Target, the LasR-specific antiactivator QslA from Pseudomonas: MTNSNNLIVLPSNTHPVEIPAADGQPGLTLTWPIPTQPAADQGILLAESWLAGEADGYLWTRLVHGRIEHMDNWRRMAFEIGFLTRLQQRLGRMPE

Starting antibody Fv, with heavy (HC) and light (LC) chains each numbered sequentially: VH: QVQLVQSGAEVKKPGSSVKVSCEASGVNLRIYPFSWVRQAPGQGLEWMGGIMPFRDTANYAQKFQGRVTITADGLTSTVYMELSRLRSEDTAVYFCARLKYVPKTDYYTLEIWGQGTMVTVSA VL: DIQMTQSPSSLSASVGDRVTITCRASQSIDSALNWYQQKPGKAPSLLIFSADDLASGVPSRFSGSGSGTDFTLTISSLQPEDFATYYCQQSYEEPWTFGQGTKVEIK

The two are predicted to dock like this:
Amino acid sequence: MTNSNNLIVLPSNTHPVEIPAADGQPGLTLTWPIPTQPAADQGILLAESWLAGEADGYLWTRLVHGRIEHMDNWRRMAFEIGFLTRLQQRLGRMPE
Amino acid sequence: QVQLVQSGAEVKKPGSSVKVSCEASGVNLRIYPFSWVRQAPGQGLEWMGGIMPFRDTANYAQKFQGRVTITADGLTSTVYMELSRLRSEDTAVYFCARLKYVPKTDYYTLEIWGQGTMVTVSA
Amino acid sequence: DIQMTQSPSSLSASVGDRVTITCRASQSIDSALNWYQQKPGKAPSLLIFSADDLASGVPSRFSGSGSGTDFTLTISSLQPEDFATYYCQQSYEEPWTFGQGTKVEIK
């Protein structure tokens, strides 16, 4: 639930954030109040980099470190969604 | 040490197509996005479009939609730009560029550029 | 599309001069502004990104400032190798667009 006491009239949720399909698993499209596609794409790229063996260490460190670098909570969420959605697609399991 | 090496100059007739290559030795195309930018003689720079590693399709400036195709070959680490139905106005130097993502501002910059490929369109 | 307007289109300056180039966006682009330097017959090279961050290897005499719609590139003490054309470019929304360029010439 958004905090109505701090609500500012903003443009409608017209900015798509797209996570493409992969490994036969469906993609995801969300609409946001602000443009966040680059952050979502970065999430996907870091997940793919780790899966391809381009990085050492535990998977969650890429999520935590990548998230911290982003400028605001909308971009952090977009990054996390891109990262985690790609991982679930590669695992071949969809949530209910 | 990263270098983007583009294919050589081409002379084309109106109505034909050109395909310019950009070899990105030492670059993992699965984690780096690219753009193409052109510059007509004596003119400024014009962004044509770009490709993200995990997408099936590239994004194009509306001006070029339907005439430009940008593709990547991960096996040869090469990015391509094909422009069809050439006109004299398409005479320009065509550059590929590797993008850098900047998390603090959530934007891209054109960090590393190829040397350019001159395409001349004349009857 | 976001139009980027540079001023001046050209300027003449002497070595050691302070040079200022401005760039105005037709709408707010936050800090999504890059500056490039291009010498004749060469590809552009990244000079400044995010309005005020120097790219790797760029001398400290170059600086950038601004946000929103008005941006400035400053060369504090012009050197012989700085005679080139400078372009601003927004990456706020596609299509990414460049200013028309500012040619800096020796006086």
């Amino acid at each position: 639930m958004t905090n109505s006491n701090n609500l500012i009239v903003l443009p409608s949720n017209t900015h798509p954030v797209e996570i493409p399909a992969a490994d036969g698993q469906p993609g995801l499209t969300l609409t946001w109040p602000i443009p966040t596609q680059p952050a979502a794409d970065q999430g996907i790229l870091l997940a793919e980099s780790w899966l391809a063996g381009e990085a050492d260490g535990y998977l969650w460190t890429r999520l935590v470190h990548g998230r911290i670098e982003h400028m605001d909570n909308w971009r952090r969420m977009a990054f996390e969604i891109g990262f985690l959605t790609r991982l679930q697609q590669r695992l071949g399991r969809m949530p209910e | 040490q990263v270098q983007l090496v583009q294919s050589g100059a081409e002379v084309k007739k109106p109505g034909s197509s050109v395909k310019v290559s950009c070899e990105a030795s030492g670059v993992n195309l699965r984690i780096y996005p690219f753009s193409w930018v052109r510059q007509a003689p004596g003119q400024g720079l014009e962004w044509m479009g770009g490709i993200m590693p995990f997408r099936d399709t590239a994004n194009y400036a509306q001006k070029f939609q339907g005439r430009v195709t940008i593709t990547a070959d991960g096996l040869t680490s090469t990015v391509y730009m094909e422009l069809s139905r050439l006109r004299s106005e398409d005479t320009a130097v065509y550059f590929c560029a590797r993008l850098k993502y900047v998390p603090k501002t959530d934007y891209y910059t054109l960090e590393i550029w190829g040397q350019g490929t001159m395409v001349t369109v004349s009857a | 599309d976001i139009q980027m307007t540079q001023s001046p289109s050209s300027l003449s300056a002497s070595v050691g001069d302070r040079v200022t180039i401005t760039c105005r966006a037709s709408q707010s682009i936050d800090s999504a502004l890059n500056w490039y330097q291009q010498k004749p017959g060469k590809a552009p090279s990244l000079l400044i990104f995010s309005a005020d961050d120097l790219a790797s290897g760029v001398p400290s005499r170059f600086s950038g400032s601004g946000s929103g719609t008005d941006f400035t590139l400053t060369i504090s003490s012009l050197q012989p190798e700085d005679f080139a054309t400078y372009y601003c470019q927004q990456s706020y929304e596609e299509p990414w667009t460049f200013g028309q360029g500012t040619k800096v010439e020796i006086k």

All structures and binding outcomes here are computed predictions, not measurements.

## Step 1: HC Thr105

Problem: What does mutating HC Thr105 to Tyr, in CDR-H3, do?

Solution: Predicted binding is essentially unchanged, and the starting design remains the current lead. Threonine only grazes target Met71, whereas tyrosine rests against it. An aromatic ring suits methionine, but this contact brings no clear benefit.

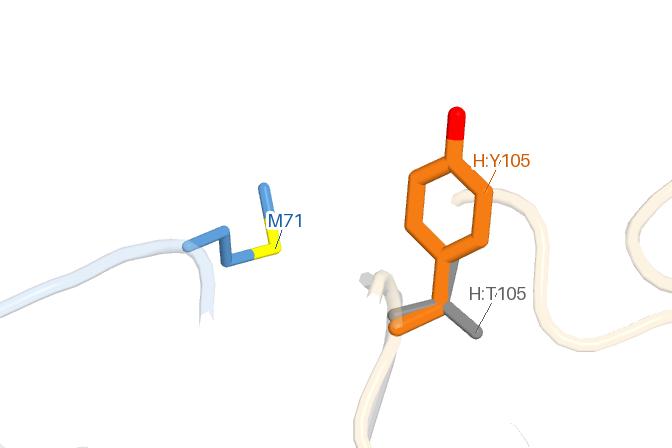
HC Thr105 to Tyr beside target Met71, with the old side chain gray, the new one orange and the target blue. Throughout, dashed lines are the polar contacts of just the one model drawn; the discussion ignores those that don't recur across predictions.

## Step 2: HC Ile31

Problem: How does HC Ile31 to Trp, in CDR-H1, fare?

Solution: Predicted affinity is higher, and this becomes the current lead. Isoleucine contacts target Ser49, while tryptophan spreads across target Leu45, Glu48, Ser49, Ala52 and Glu54. The broad indole probably helps by covering more of this helix.

Nearby, HC Arg30 gains a salt bridge to target Glu48 and HC Arg55 settles against target Asp41, though HC Phe54 leaves target Pro20.

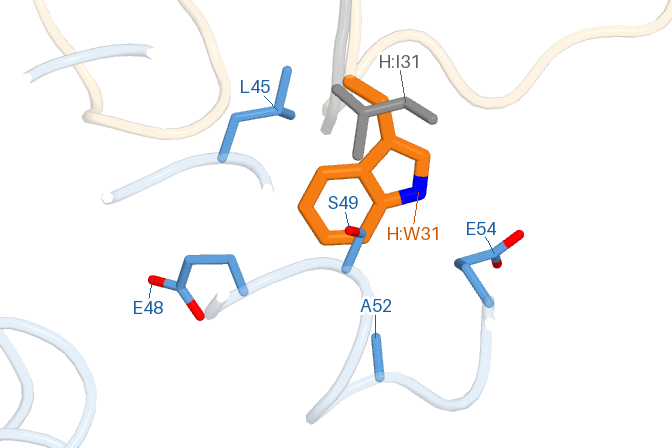
HC Ile31 to Trp, with target Leu45, Glu48, Ser49, Ala52 and Glu54.

## Step 3: HC Trp31

Problem: What follows from mutating HC Trp31 to Thr?

Solution: The design ranks lower, so tryptophan stays. Threonine touches target Ser49 and hydrogen-bonds to Glu54, but gives up Leu45, Glu48 and Ala52. The new bond and small rearrangements elsewhere apparently cannot replace the ring's coverage.

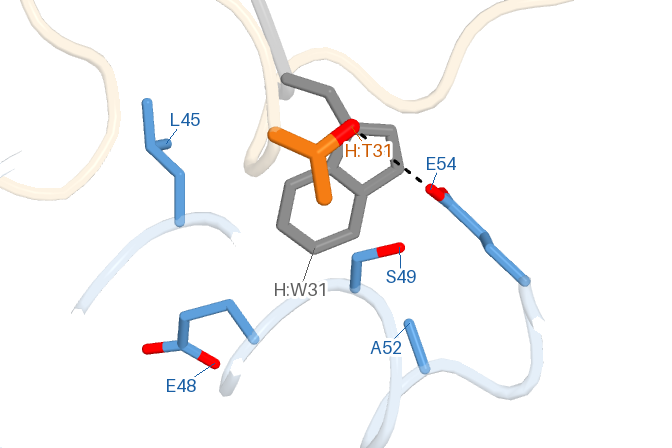
HC Trp31 to Thr, with target Leu45, Glu48, Ser49, Ala52 and Glu54.

## Step 4: HC Arg55

Problem: What is the effect of HC Arg55 to Pro, in CDR-H2?

Solution: It ranks far worse and is dropped. Arginine lies against target Pro20 and Asp41, forming a salt bridge with the latter. The variant cannot be placed reliably on the target, so its contacts are unknown. Proline removes the charge and restricts the backbone, and either could be responsible.

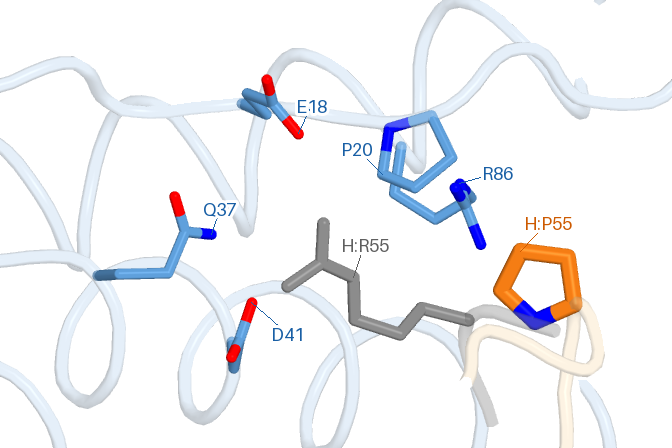
HC Arg55 to Pro, overlaid on the earlier design's pose, near target Glu18, Pro20 and Asp41.

## Step 5: HC Phe54

Problem: Where does HC Phe54 to Met, also in CDR-H2, rank?

Solution: About level with the current lead, which keeps phenylalanine. The ring contacts target Asp41, Ile44 and Leu45. Methionine loses Ile44 but holds the others, while HC Arg55 picks up target Gln37. A flexible hydrophobic side chain seems an adequate substitute on this largely nonpolar patch.

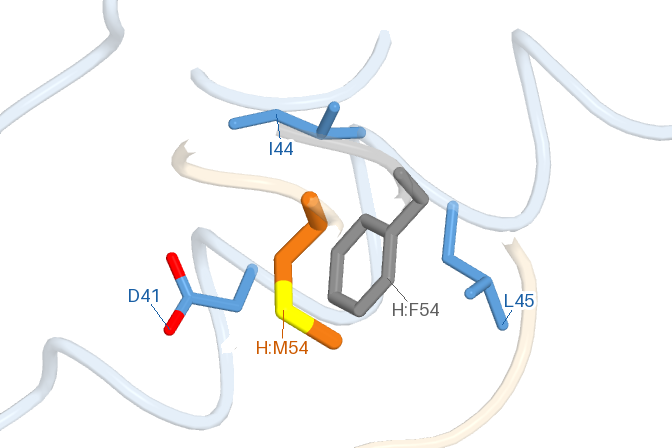
HC Phe54 to Met, with target Asp41, Ile44 and Leu45.

## Step 6: LC Tyr92

Problem: How does the design respond to LC Tyr92 to Val, in CDR-L3?

Solution: Predicted binding is improved, and valine joins the current lead. Neither the large aromatic residue nor the small branched one touches the target consistently, so the contacts do not explain the gain.

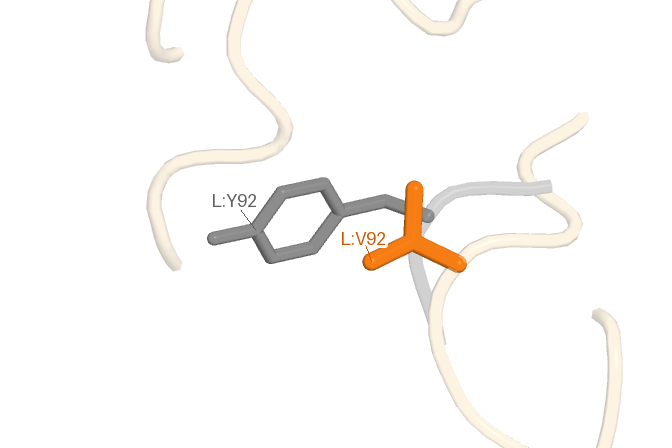
LC Tyr92 to Val, with no target residue near enough to draw.

## Step 7: HC Val102

Problem: What comes of HC Val102 to Ser, in CDR-H3?

Solution: The ranking hardly moves, and valine is retained. Neither residue has a lasting contact with the target, which may be why exchanging a nonpolar side chain for a polar one matters little.

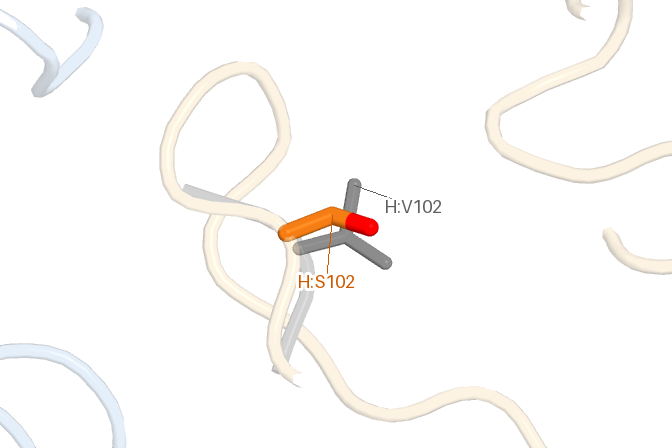
HC Val102 to Ser, with no target residue close enough to show.

## Step 8: HC Arg55

Problem: How does HC Arg55 to Lys compare with the current lead?

Solution: It ranks higher and is carried forward. Lysine preserves the contact with target Pro20 and the salt bridge to Asp41, and also reaches Ile44, although HC Pro103 loses target His70. Its slimmer end may fit this partly hydrophobic spot better while still supplying a positive charge.

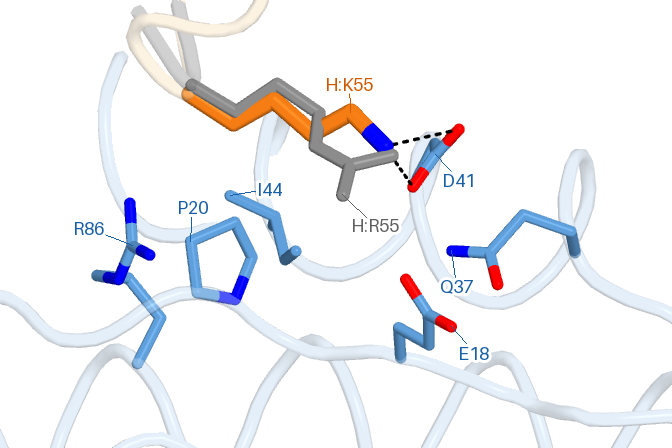
HC Arg55 to Lys, with target residues including Pro20, Asp41 and Ile44.

## Step 9: HC Phe54

Problem: What happens on mutating HC Phe54 to Arg?

Solution: Predicted affinity is lower, so phenylalanine stays. Arginine forms a salt bridge with target Asp41 and touches Pro20 and Gln37, but abandons the hydrophobic Ile44 and Leu45.

The binder shifts, gaining contacts that include a salt bridge from HC Lys55 to target Glu18. However, HC Trp31 loses target Ser49 and Ala52, and HC Arg30 loses its bridge to target Glu48. The new charge pairs probably fail to repay the poorer fit along the helix.

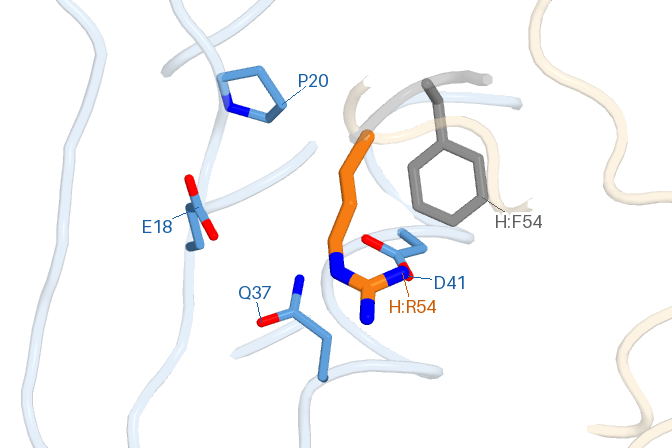
HC Phe54 to Arg, with the old binder overlaid on the new pose, near target Glu18, Pro20, Gln37 and Asp41.

## Step 10: HC Tyr107

Problem: What does HC Tyr107 to Trp, in CDR-H3, do?

Solution: The variant ranks worse and is set aside. Tyrosine makes no persistent target contact, and tryptophan merely brushes target Arg75. These contacts offer no clear reason for the decline.

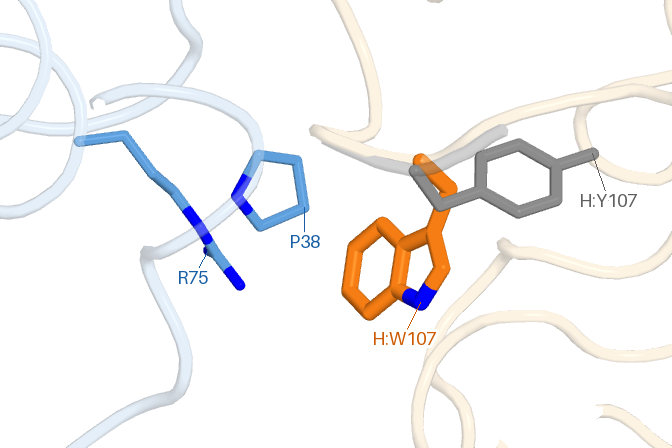
HC Tyr107 to Trp, with target Pro38 and Arg75.

## Step 11: HC Tyr101

Problem: How does HC Tyr101 to Ser, in CDR-H3, fare?

Solution: Predicted binding is reduced, and tyrosine is kept. It lies against target Pro38, Gln42 and His70 and hydrogen-bonds to His70, whereas serine reaches only Gln42. HC Pro103 regains target His70 and HC Tyr108 hydrogen-bonds to target Asp41, but these apparently cannot make up for the ring's surface and reach.

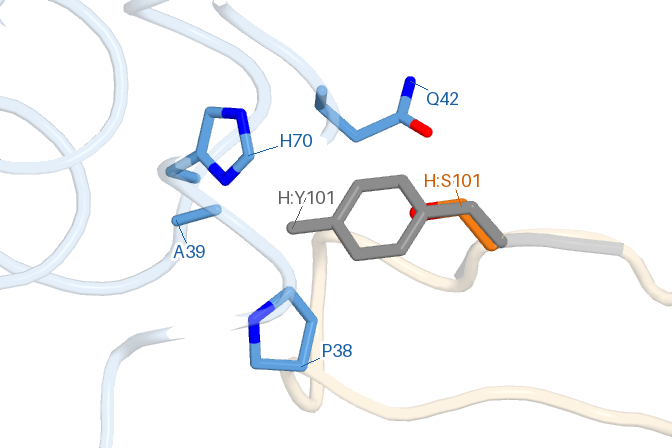
HC Tyr101 to Ser, with target Pro38, Ala39, Gln42 and His70.

## Step 12: HC Asp106

Problem: What is the effect of HC Asp106 to Gly, in CDR-H3?

Solution: Predicted affinity is about the same, and the current lead stands. Aspartate contacts target Pro38, hydrogen-bonds to the Ala39 backbone and forms a salt bridge with Arg75. Glycine only skims Pro38 and Arg75. Its neighbours may compensate: the HC Thr105 backbone bonds to target Arg75, HC Tyr101 meets target Ala39, and HC Pro103 meets target His70.

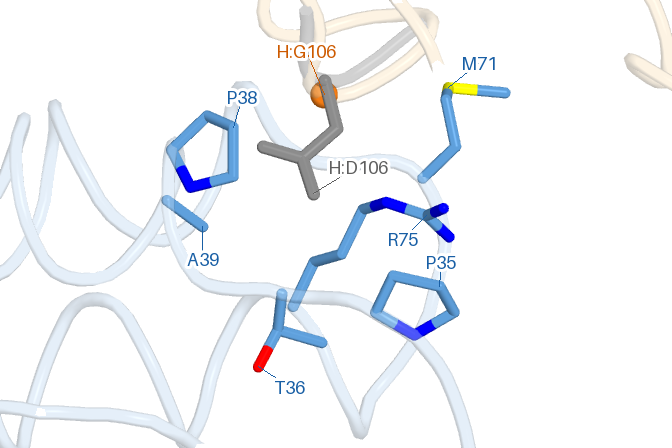
HC Asp106 to Gly, with target residues including Pro38, Ala39 and Arg75.

## Step 13: HC Trp31

Problem: Where does HC Trp31 to Ile, restoring the starting residue, rank?

Solution: Lower, so tryptophan remains. In the current lead it covers target Glu48, Ser49, Ala52 and Glu54. Isoleucine misses Ala52, and the salt bridge from HC Arg30 to target Glu48 disappears. Despite a new hydrogen bond from the HC Phe54 backbone to target Arg86, the smaller side chain again seems a poorer fit.

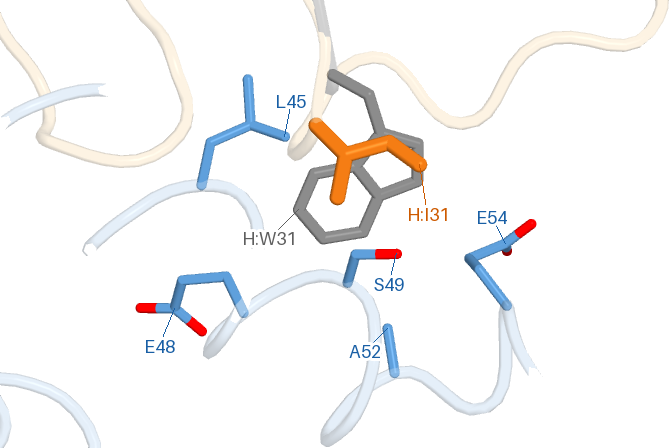
HC Trp31 to Ile, with target Leu45, Glu48, Ser49, Ala52 and Glu54.

## Step 14: HC Trp31

Problem: What follows from HC Trp31 to His?

Solution: This mutation lowers predicted affinity and is not kept. Histidine touches and hydrogen-bonds to target Glu54, but loses Glu48, Ser49 and Ala52. HC Asn28 also bonds to target Glu54, while HC Arg30 loses its salt bridge. As with threonine, polar bonding appears to be worth less here than broad coverage.

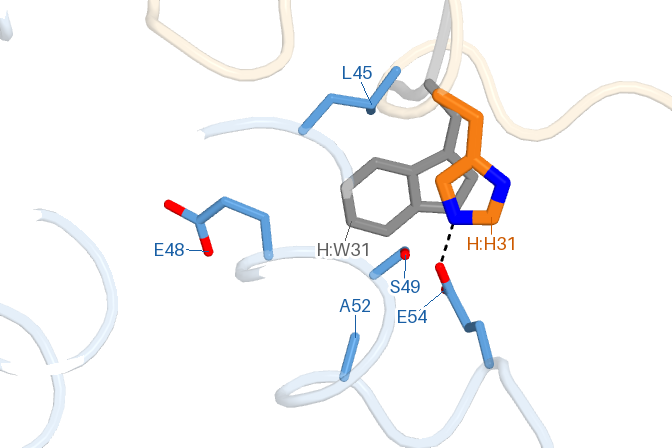
HC Trp31 to His, with target Leu45, Glu48, Ser49, Ala52 and Glu54.

## Step 15: HC Tyr108

Problem: How does the design respond to HC Tyr108 to Pro, in CDR-H3?

Solution: It ranks worse, leaving tyrosine in place. Tyrosine rests on target Pro38, while proline has no stable contact. HC Lys104 gains hydrogen bonds to the target backbone at Ile68, Glu69 and Met71, but HC Tyr101 loses target His70 and HC Pro103 loses target Glu69. Proline probably reshapes the loop as well as removing an aromatic contact.

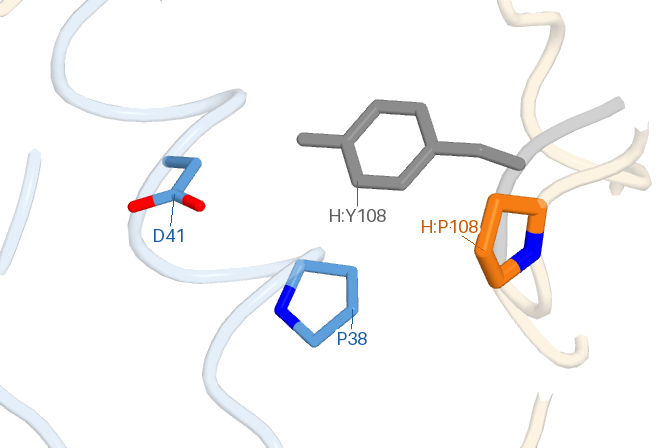
HC Tyr108 to Pro, with target Pro38 and Asp41.

## Step 16: HC Asp106

Problem: What comes of HC Asp106 to Glu?

Solution: Predicted binding is reduced, so aspartate stays. Glutamate keeps the interactions with target Pro38, Ala39 and Arg75, and adds packing and a hydrogen bond with Thr36. The contacts do not account for the loss. Since glycine is tolerated, the longer side chain may be awkward to accommodate.

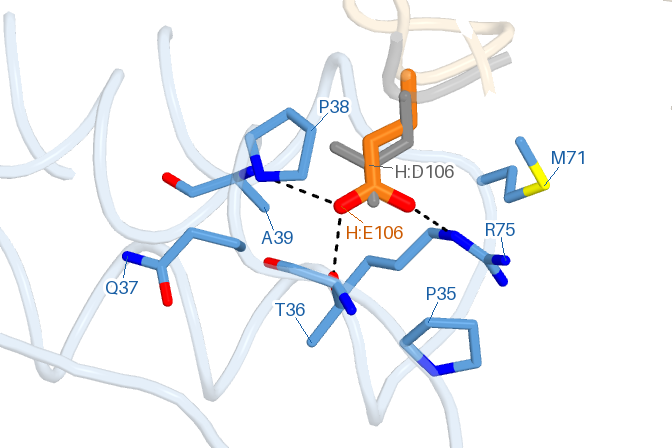
HC Asp106 to Glu, with target residues including Thr36, Pro38, Ala39 and Arg75.

## The final design

The best design overall: VH: QVQLVQSGAEVKKPGSSVKVSCEASGVNLRWYPFSWVRQAPGQGLEWMGGIMPFKDTANYAQKFQGRVTITADGLTSTVYMELSRLRSEDTAVYFCARLKYVPKTDYYTLEIWGQGTMVTVSA VL: DIQMTQSPSSLSASVGDRVTITCRASQSIDSALNWYQQKPGKAPSLLIFSADDLASGVPSRFSGSGSGTDFTLTISSLQPEDFATYYCQQSVEEPWTFGQGTKVEIK

It combines HC Ile31 to Trp, HC Arg55 to Lys and LC Tyr92 to Val. It ranks far better than the start, and its interface is predicted with confidence.

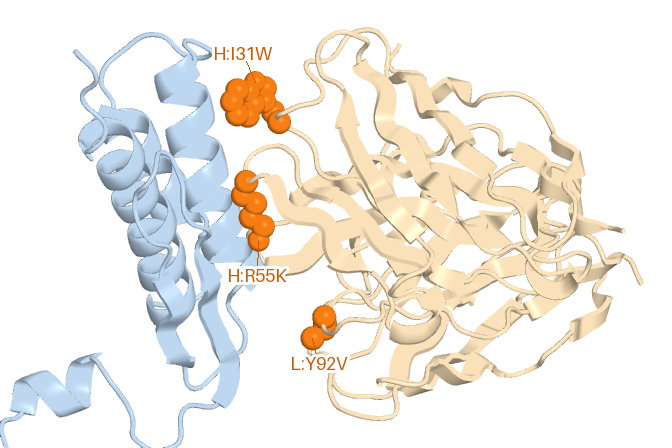
The final complex, with the target pale blue, the binder pale orange and the mutated side chains as orange spheres.

## What QslA wants from a binder

The predictions favor broad coverage of the target helix bearing Asp41 to Ala52. Tryptophan outranks isoleucine, threonine and histidine at HC position 31. HC position 54 suits a hydrophobic residue, phenylalanine or methionine, over arginine. Positive charges complement the helix's acids: HC position 55 pairs with target Asp41, preferably as lysine, and HC Arg30 pairs with target Glu48, though it is untested and lies near the like-charged target Arg90.

In CDR-H3, the predictions favor keeping HC Tyr101 and Tyr108 around target Pro38, with Tyr101 reaching target His70. HC position 106 accepts aspartate or glycine better than glutamate. Valine is preferred at LC position 92, and tyrosine over tryptophan at HC position 107, for reasons the contacts leave open.

The predictions argue against proline at HC positions 55 and 108, against shrinking the rings at HC positions 31 and 101, and against trading hydrophobic packing for extra hydrogen bonds or salt bridges.